# A nanobody against a mycobacterial replication-relaxation protein

The target is a replication-relaxation family protein from Mycobacterium avium.

Target sequence: MTTPNTGGSDRLHVVLLRLLADHHNALTTAQLRDLATEDLDRVGGVPLVNEVVYRALRTLLRRGTVRRHRSGGRHVQWSLTPSGRAAVHTESRAQ

Starting nanobody, numbered sequentially along the chain: QVQLQESGGGLVQAGGSLRLSCAASRSIVRRMTRNWYRQPPGMQRELVATITKDGTTKYADSVKGRFTISRDRARNTVYLQMNSLKPEDTGVYYCNANLNTKGDGTTLNYWGQGTQVTVSS

This is the structural model for those sequences.
């Protein structure tokens, strides 16, 4: 859940954290893009692209709520940190 | 983590009906293709019905006109209504949620544990 005083990208951040919490394993940037597109695309009509999602994930990385993986030599994958998991878990209980 | 749970299987006489349910524990599956597969005794698992995230449905030729896949988005649940059942419909029915990711070639899959359907003659 975003706070009322945060910028316009906070909805994407919340959606990404929730998607990562729903999945047992790490997800790629493109997987997150495809999973997030329905919730965000309907406002502007512009498809969600990897670059936008990647920048949002980099912001979450700086905040310490996600971590980045490069194992396997394939696409970059993302997962929640304990801080990110706790934040999503607390939000779910409030509802 | 995502869990899929089938229910509604059982023993039914030929010509009868059953309604299978597949409940998902997380809403992530709303954005995925949902499928029903079946595995007849001693045979390979086969696709029975598909519903895409946009609502397009597809069916195996052997079940067209008898089976209907549908979805309750609010409950993260898909159904398979099976009418005019035949002994050859006997098998373990599995639900599946999948996403084929555009551009990176990766796939997400979640599977249920299966529910037995037995159609007696």
């Amino acid at each position: 859940m975003t706070t009322p005083n945060t910028g316009g990208s906070d909805r994407l951040h919340v959606v990404l954290l929730r998607l990562l919490a729903d999945h047992h394993n790490a997800l790629t940037t493109a997987q997150l893009r495809d999973l997030a597109t329905e919730d965000l695309d309907r406002v502007g009509g512009v498809p969600l692209v990897n670059e936008v999602v990647y920048r949002a994930l980099r912001t979450l990385l700086r905040r310490g709520t996600v971590r980045r993986h490069r194992s396997g030599g394939r696409h970059v994958q993302w997962s929640l940190t304990p801080s990110g998991r706790a934040a999503v878990h607390t939000e779910s209980r409030a509802q | 983590q995502v869990q899929l749970q089938e229910s509604g299987g059982g023993l039914v006489q030929a010509g009868g009906s059953l309604r299978l349910s597949c409940a998902a524990s997380r809403s992530i599956v709303r954005r995925m293709t949902r499928n029903w597969y079946r595995q007849p005794p001693g045979m390979q698992r086969e696709l029975v019905a598909t519903i895409t995230k946009d609502g397009t449905t597809k069916y195996a030729d052997s079940v067209k006109g008898r089976f209907t896949i549908s979805r309750d988005r609010a409950r993260n649940t898909v159904y398979l209504q099976m009418n005019s059942l035949k002994p050859e419909d006997t098998g373990v029915y599995y639900c599946n949620a999948n996403l084929n990711t555009k551009g990176d070639g990766t796939t997400l899959n979640y599977w249920g544990q299966g529910t037995q359907v037995t159609v007696s003659s």

All structures and binding effects here are computed predictions, not experimental findings.

## The contacts of CDR3 and CDR1

Q: Is T101->I/Y110->T something I'd regret ordering?

A: Probably; predicted binding is worse than for the starting design, our first incumbent. In CDR3, T101 rests against target A30 and Q31, while Y110 packs against target H23 and hydrogen-bonds to it. Isoleucine has no hydroxyl, and threonine lacks tyrosine's reach. The mutant has no reliable pose, so its contacts are unknown.

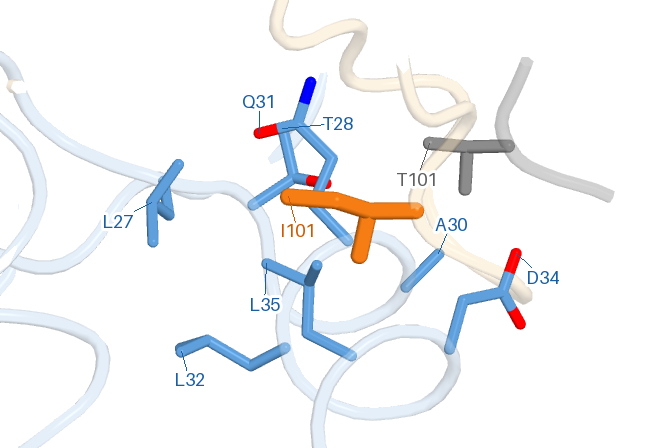
T101->I near target A30, Q31 and D34, laid onto the incumbent's pose, with the old side chain gray, the new one orange and target residues blue. In every panel, a dashed line is a polar contact in that particular model; the text counts only contacts that most of the models share.

Q: Does R31->Y/K53->Q/L99->Y/Y110->F hold the target more tightly?

A: Seemingly not; its modelled grip loosens. R31 in CDR1 forms a salt bridge with target D39, K53 in CDR2 grazes target E38, and L99 in CDR3 packs against target D34 and L35. The mutant removes positive charge facing an acidic helix, enlarges residue 99 and deletes Y110's hydroxyl. No dependable pose shows which change matters.

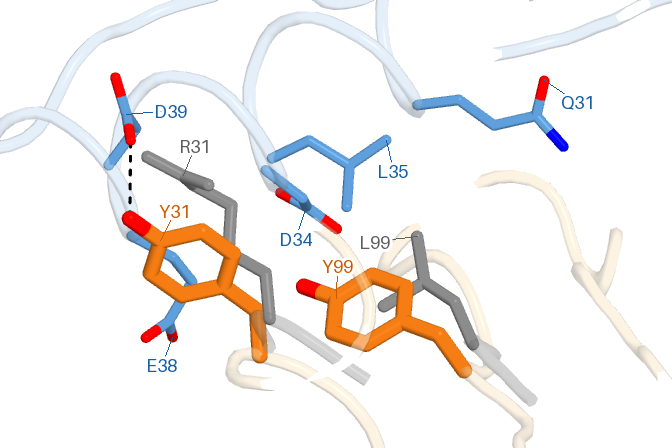
R31->Y and L99->Y near target D34, L35 and D39.

Q: What does R26->Y/R31->F/T101->V/K102->S do to binding?

A: It weakens predicted binding and leaves the pose uncertain. Aromatic rings cannot reproduce the CDR1 salt bridges from R26 to target D22 and from R31 to target D39, a plausible cost. K102 in CDR3 bonds to target R33 and D34 through its backbone, which serine could in principle also do.

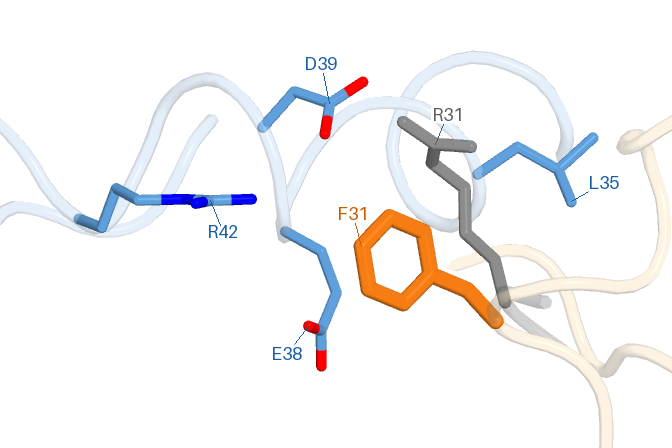
R31->F near target L35, E38 and D39, laid onto the incumbent's pose.

Q: Is N100->I/D104->G worth pursuing?

A: No, it is predicted to bind worse, with no settled pose. In CDR3, N100 only brushes target D34, but D104 hydrogen-bonds to target T28 and H75 and packs against target A30 and H75. Glycine removes that side chain and adds flexibility, making it the likelier culprit.

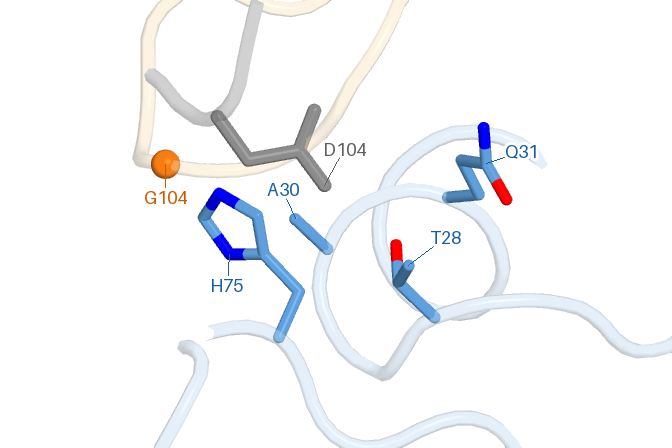
D104->G near target T28, A30 and H75.

Q: Does S27->R/T101->P/D104->R/Y110->V leave binding unchanged?

A: No, computed binding goes down, and the mutant cannot be placed reliably. S27 in CDR1 only skims target D22, so the CDR3 mutations look more suspect. Proline constrains the backbone, arginine reverses the charge beside target T28, and valine removes the ring lying against target H23.

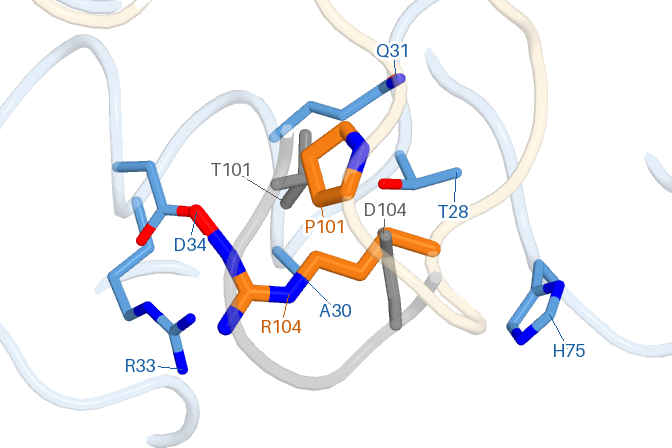
D104->R and T101->P near target T28, A30, Q31 and H75.

Q: Would I regret ordering S27->G/D104->Y/Y110->W?

A: Probably; predicted binding gets worse. Tyrosine may be too bulky for D104's place between target T28 and H75, and tryptophan offers target H23 a ring with different hydrogen-bonding geometry. With no trustworthy pose, both explanations are tentative.

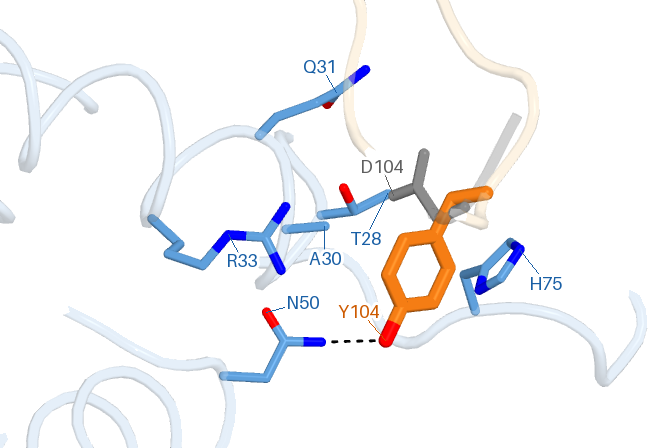
D104->Y near target T28, A30 and H75.

## The helix from target A30 to D39

Q: Does R31->V/T106->H hold on more tightly?

A: Seemingly not; the modelled grip loosens and the pose is unresolved. Valine cannot replace R31's salt bridge to target D39 or its hydrogen bond to the backbone of target L35. In CDR3, histidine may also disturb T106's hydrogen bond to target Q31.

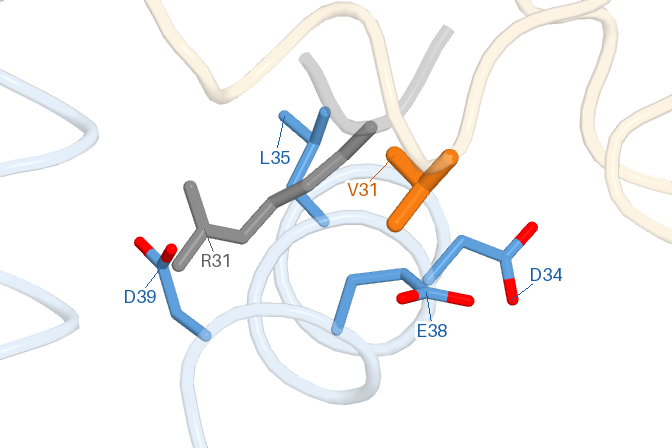
R31->V near target L35, E38 and D39.

Q: What does N100->Y/T101->S do to binding?

A: It strengthens predicted binding, and this mutant becomes the incumbent. S101 keeps threonine's packing against target A30 and Q31 and adds a hydrogen bond to target D34, perhaps because the smaller side chain orients its hydroxyl more freely. Y100 only grazes target D34, as asparagine did, and K102 loses its backbone bonds to target R33 and D34. The contacts point toward serine, but neither mutation is tested alone.

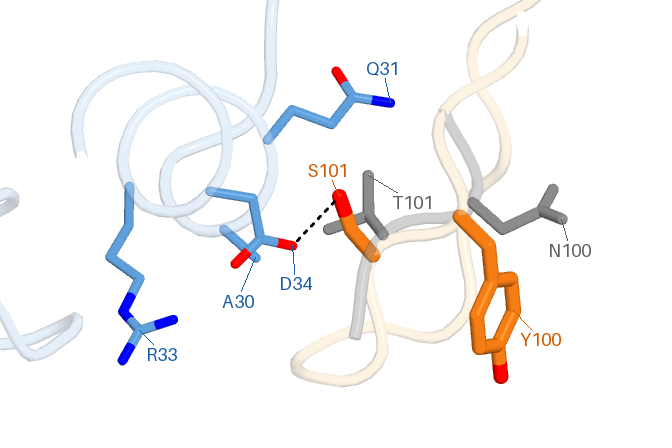
T101->S and N100->Y near target A30, Q31 and D34.

Q: Is S101->V/N109->E worth pursuing?

A: No, it is expected to bind worse, and no clear pose emerges. Valine lacks the hydroxyl that bonds to target D34. N109 in CDR3 has no lasting target contact, although glutamate there adds negative charge near an acidic surface.

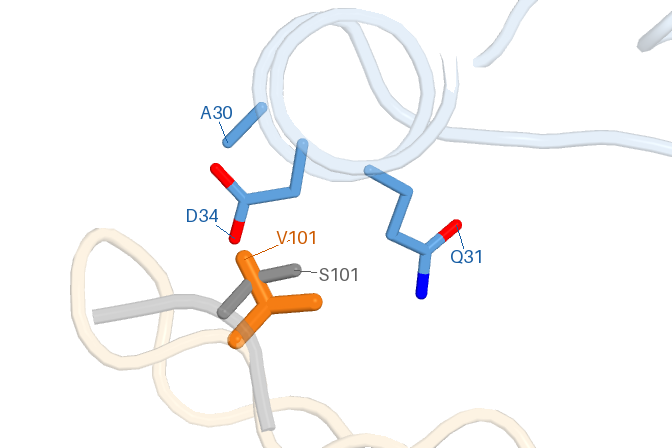
S101->V near target A30, Q31 and D34.

Q: Does R26->H/R31->N/Y100->R leave binding unchanged?

A: No, predicted binding goes down. H26 still packs against target D22 but without the salt bridge. N31 retains only the contact with target E38, giving up arginine's interactions with target L19, L35 and D39. R100 makes no stable contact, and D104 loses its backbone bond to target H75. A new salt bridge from K53 to target E38 and a restored backbone bond from K102 to target D34 apparently do not compensate.

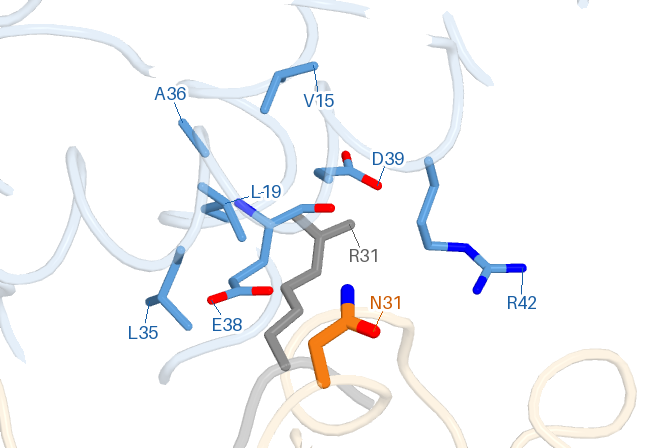
R31->N near target L19, L35, E38 and D39.

Q: Is I28->R/R30->Y/N98->S something I'd regret ordering?

A: No, it improves predicted binding and takes over as incumbent. In CDR1, residue 28 trades packing against target L19, D22 and L35 for a salt bridge to target D39, which suits a long, positive side chain. Y30 only brushes target E38, like the arginine before it, and residue 98 in CDR3 has no lasting contact either way. The salt bridge is the most visible gain, though its share is not isolated.

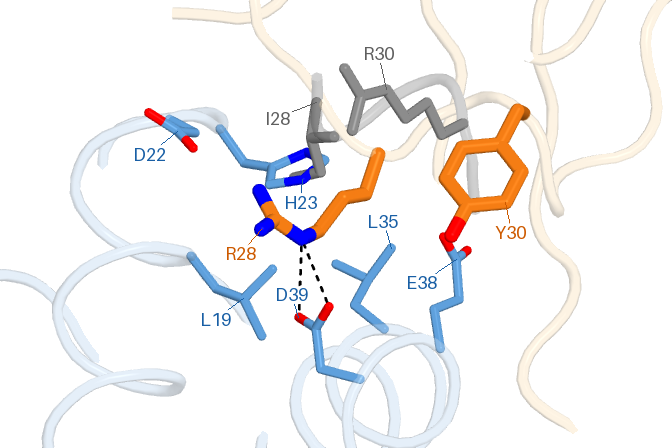
I28->R and R30->Y near target L19, L35, E38 and D39.

## The acidic patch and the loops at target H23 and H75

Q: Does R28->K/K102->H/D104->L/N109->A hold the target more tightly?

A: Seemingly not; its modelled grip loosens greatly, with no credible pose. Lysine keeps the charge facing target D39 but lacks arginine's broad hydrogen-bonding group. Leucine cannot make D104's side-chain bond to target T28. Residues 102 and 109 have little or no contact to lose.

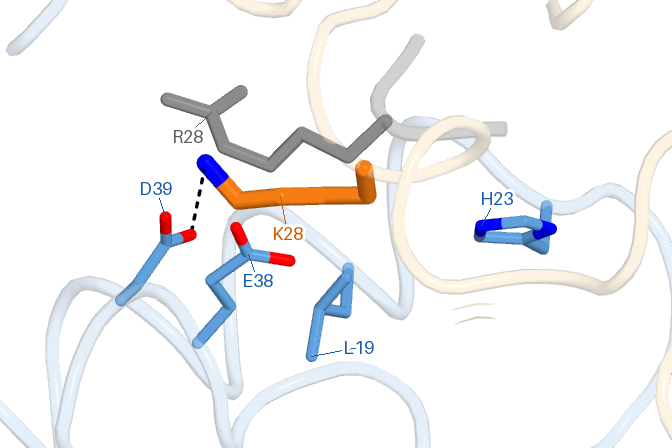
R28->K near target E38 and D39.

Q: What does R26->K/Y30->H/Y100->H/D104->H do to binding?

A: It sharply weakens predicted binding and leaves no reliable pose. In the incumbent, R26, Y30 and Y100 only skim target D22, E38 and D34, respectively. Suspicion therefore falls on residue 104, where a larger, usually neutral ring replaces the carboxylate.

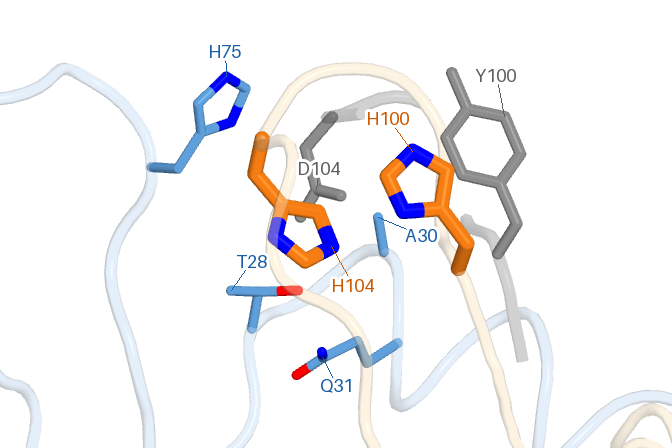
D104->H and Y100->H, shown with target T28, A30, Q31 and H75.

Q: Is R28->I/S101->V/G103->D/T106->S worth pursuing?

A: No, it is predicted to bind worse. I28 gives up the salt bridge to target D39 and only grazes target L19 and L35. V101 still packs but cannot bond to target D34. In CDR3, D103 gains a salt bridge to target R33, while S106 keeps the bond to target Q31 but leaves target H75. Backbone bonds from framework V2 to target D22 and from D104 to target H75 also vanish. The losses seem to outweigh the gain.

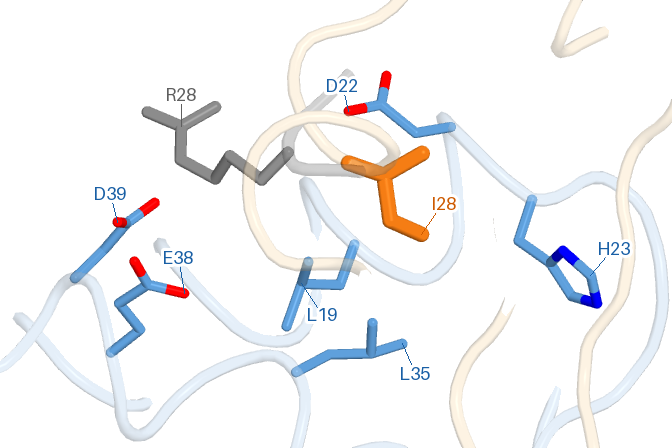
R28->I near target L19, L35 and D39.

Q: Does R28->E/D104->H/N109->S leave binding unchanged?

A: No, computed binding falls steeply, and the pose is uncertain. Glutamate at 28 would face target D39 with like charge, probably turning attraction into repulsion. Histidine also replaces the aspartate that bonds to target T28.

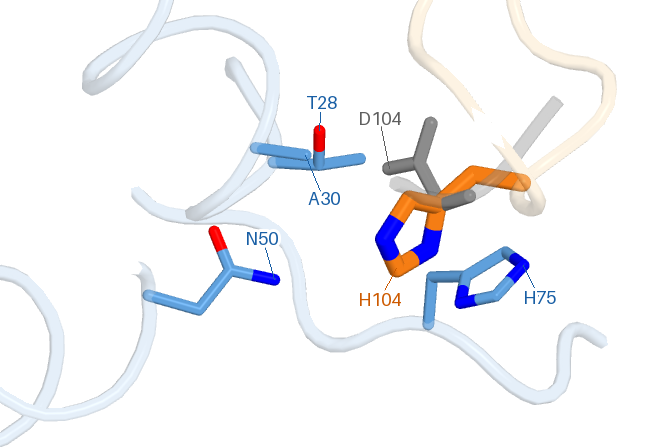
D104->H near target T28, A30 and H75.

Q: Would I regret ordering R28->A/Y100->L/S101->R?

A: Probably; predicted binding gets much worse, with no dependable pose. Alanine cannot bridge to target D39. Arginine at 101 might seem a good partner for target D34, but it may not fit where serine sits against target A30 and Q31. Y100 has little direct contact to lose.

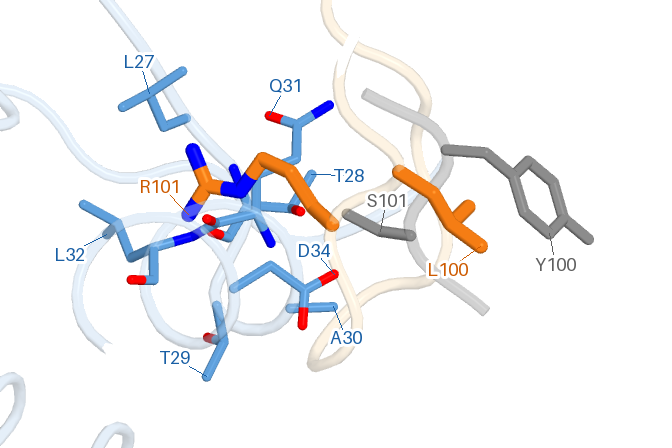
S101->R and Y100->L near target A30, Q31 and D34, laid onto the incumbent's pose.

Q: Does Y30->F/T107->Y/Y110->S hold on more tightly?

A: Seemingly not; its modelled grip loosens. F30 packs more closely against target E38, and residue 107 in CDR3 still only brushes target Q31. S110, however, loses both the packing and the hydrogen bond with target H23. That is the likeliest cause, as serine offers a hydroxyl without the reach.

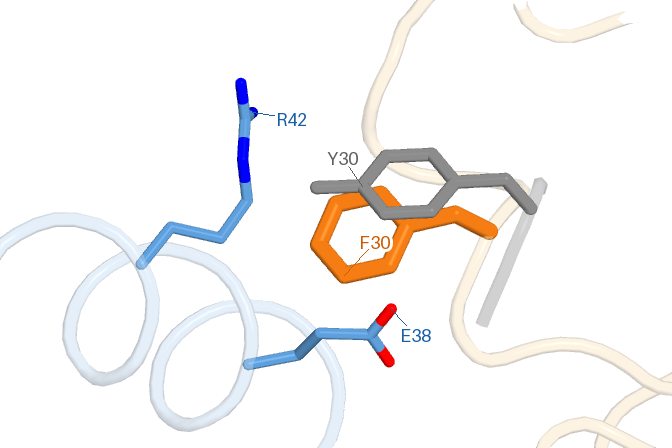
Y30->F near target E38 and R42.

Q: What does D104->G/N109->D do to binding?

A: It greatly weakens predicted binding, and no convincing pose remains. N109 has no stable contact, so the probable cause is stripping away D104's side chain between target T28, A30 and H75. Added negative charge at 109 could contribute too.

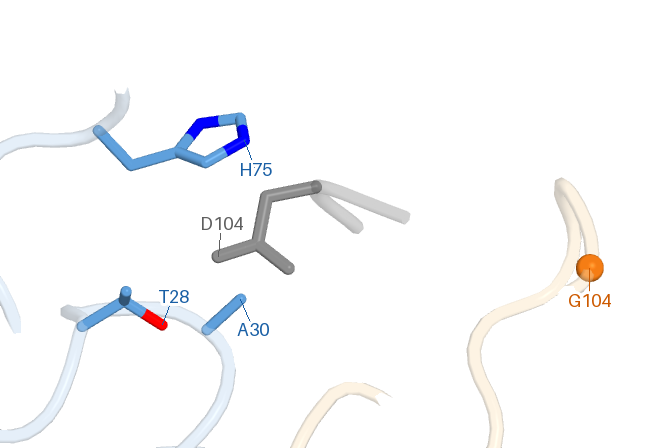
D104->G near target T28, A30 and H75, laid onto the incumbent's pose.

Q: Is R26->H/V29->L/R31->I/G103->S worth pursuing?

A: Yes, it is predicted to bind better and becomes the incumbent. R31 has been packing only against target E38, with R28 now bridging to target D39. I31 packs against target D34, L35 and E38 and bonds to the last through its backbone. Arginine may have become dispensable here, which could explain why earlier replacements fared differently. S103 adds a hydrogen bond to target N50, L29 in CDR1 lightly touches target H23 and E38, and H26 grazes target D22 as arginine did. The credit belongs to the set.

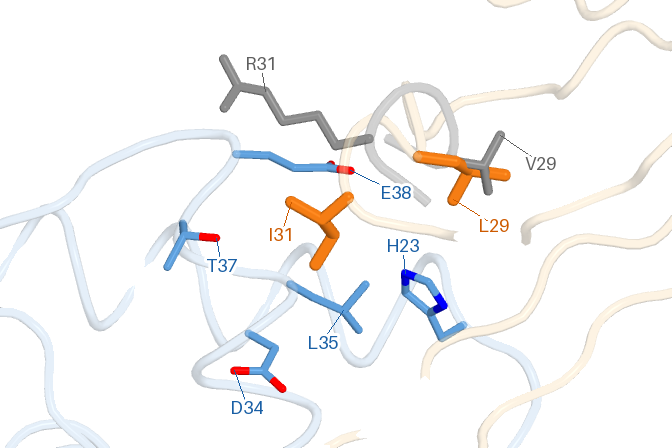
R31->I and V29->L near target H23, D34, L35 and E38.

## The whole interface

That last mutant is the best design overall. It is predicted to bind far better than the start, with moderate confidence in its modelled interface. It carries R26->H/I28->R/V29->L/R30->Y/R31->I/N98->S/N100->Y/T101->S/G103->S.

Final sequence: QVQLQESGGGLVQAGGSLRLSCAASHSRLYIMTRNWYRQPPGMQRELVATITKDGTTKYADSVKGRFTISRDRARNTVYLQMNSLKPEDTGVYYCNASLYSKSDGTTLNYWGQGTQVTVSS

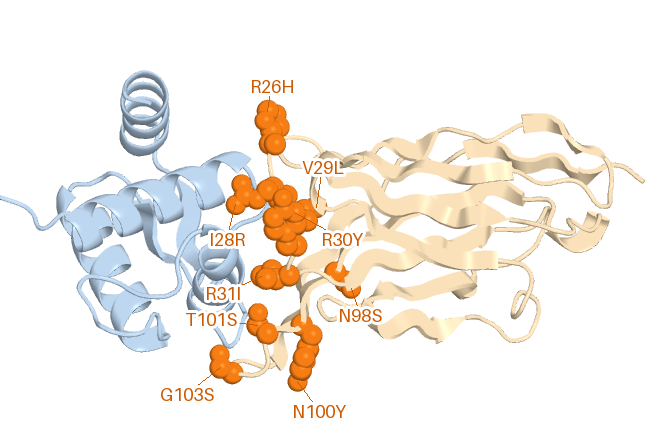
The final complex, with the target pale blue, the binder pale orange and side chains that differ from the start as orange spheres.

Because mutations always come in groups, preferences at single positions are inferences. In CDR1, the predictions favor an arginine that reaches target D39, best placed at 28. With that in place, they favor isoleucine at 31 against target D34, L35 and E38, alongside Y30 on target E38.

In CDR3, they favor small hydroxyl side chains: S101 for target D34, S103 for target N50 and T106 for target Q31. Aspartate at 104 suits target T28 and H75, and tyrosine at 110 suits target H23; every mutant replacing either is predicted to bind worse. L99 and L108 supply hydrophobic packing on target L35 and L27, while framework Q1 and V2 meet target D22 to H24.

The predictions argue against replacing D104 or Y110, putting a bulky or nonpolar residue at 101, placing negative charge at 28, or leaving target D39 without a positive partner.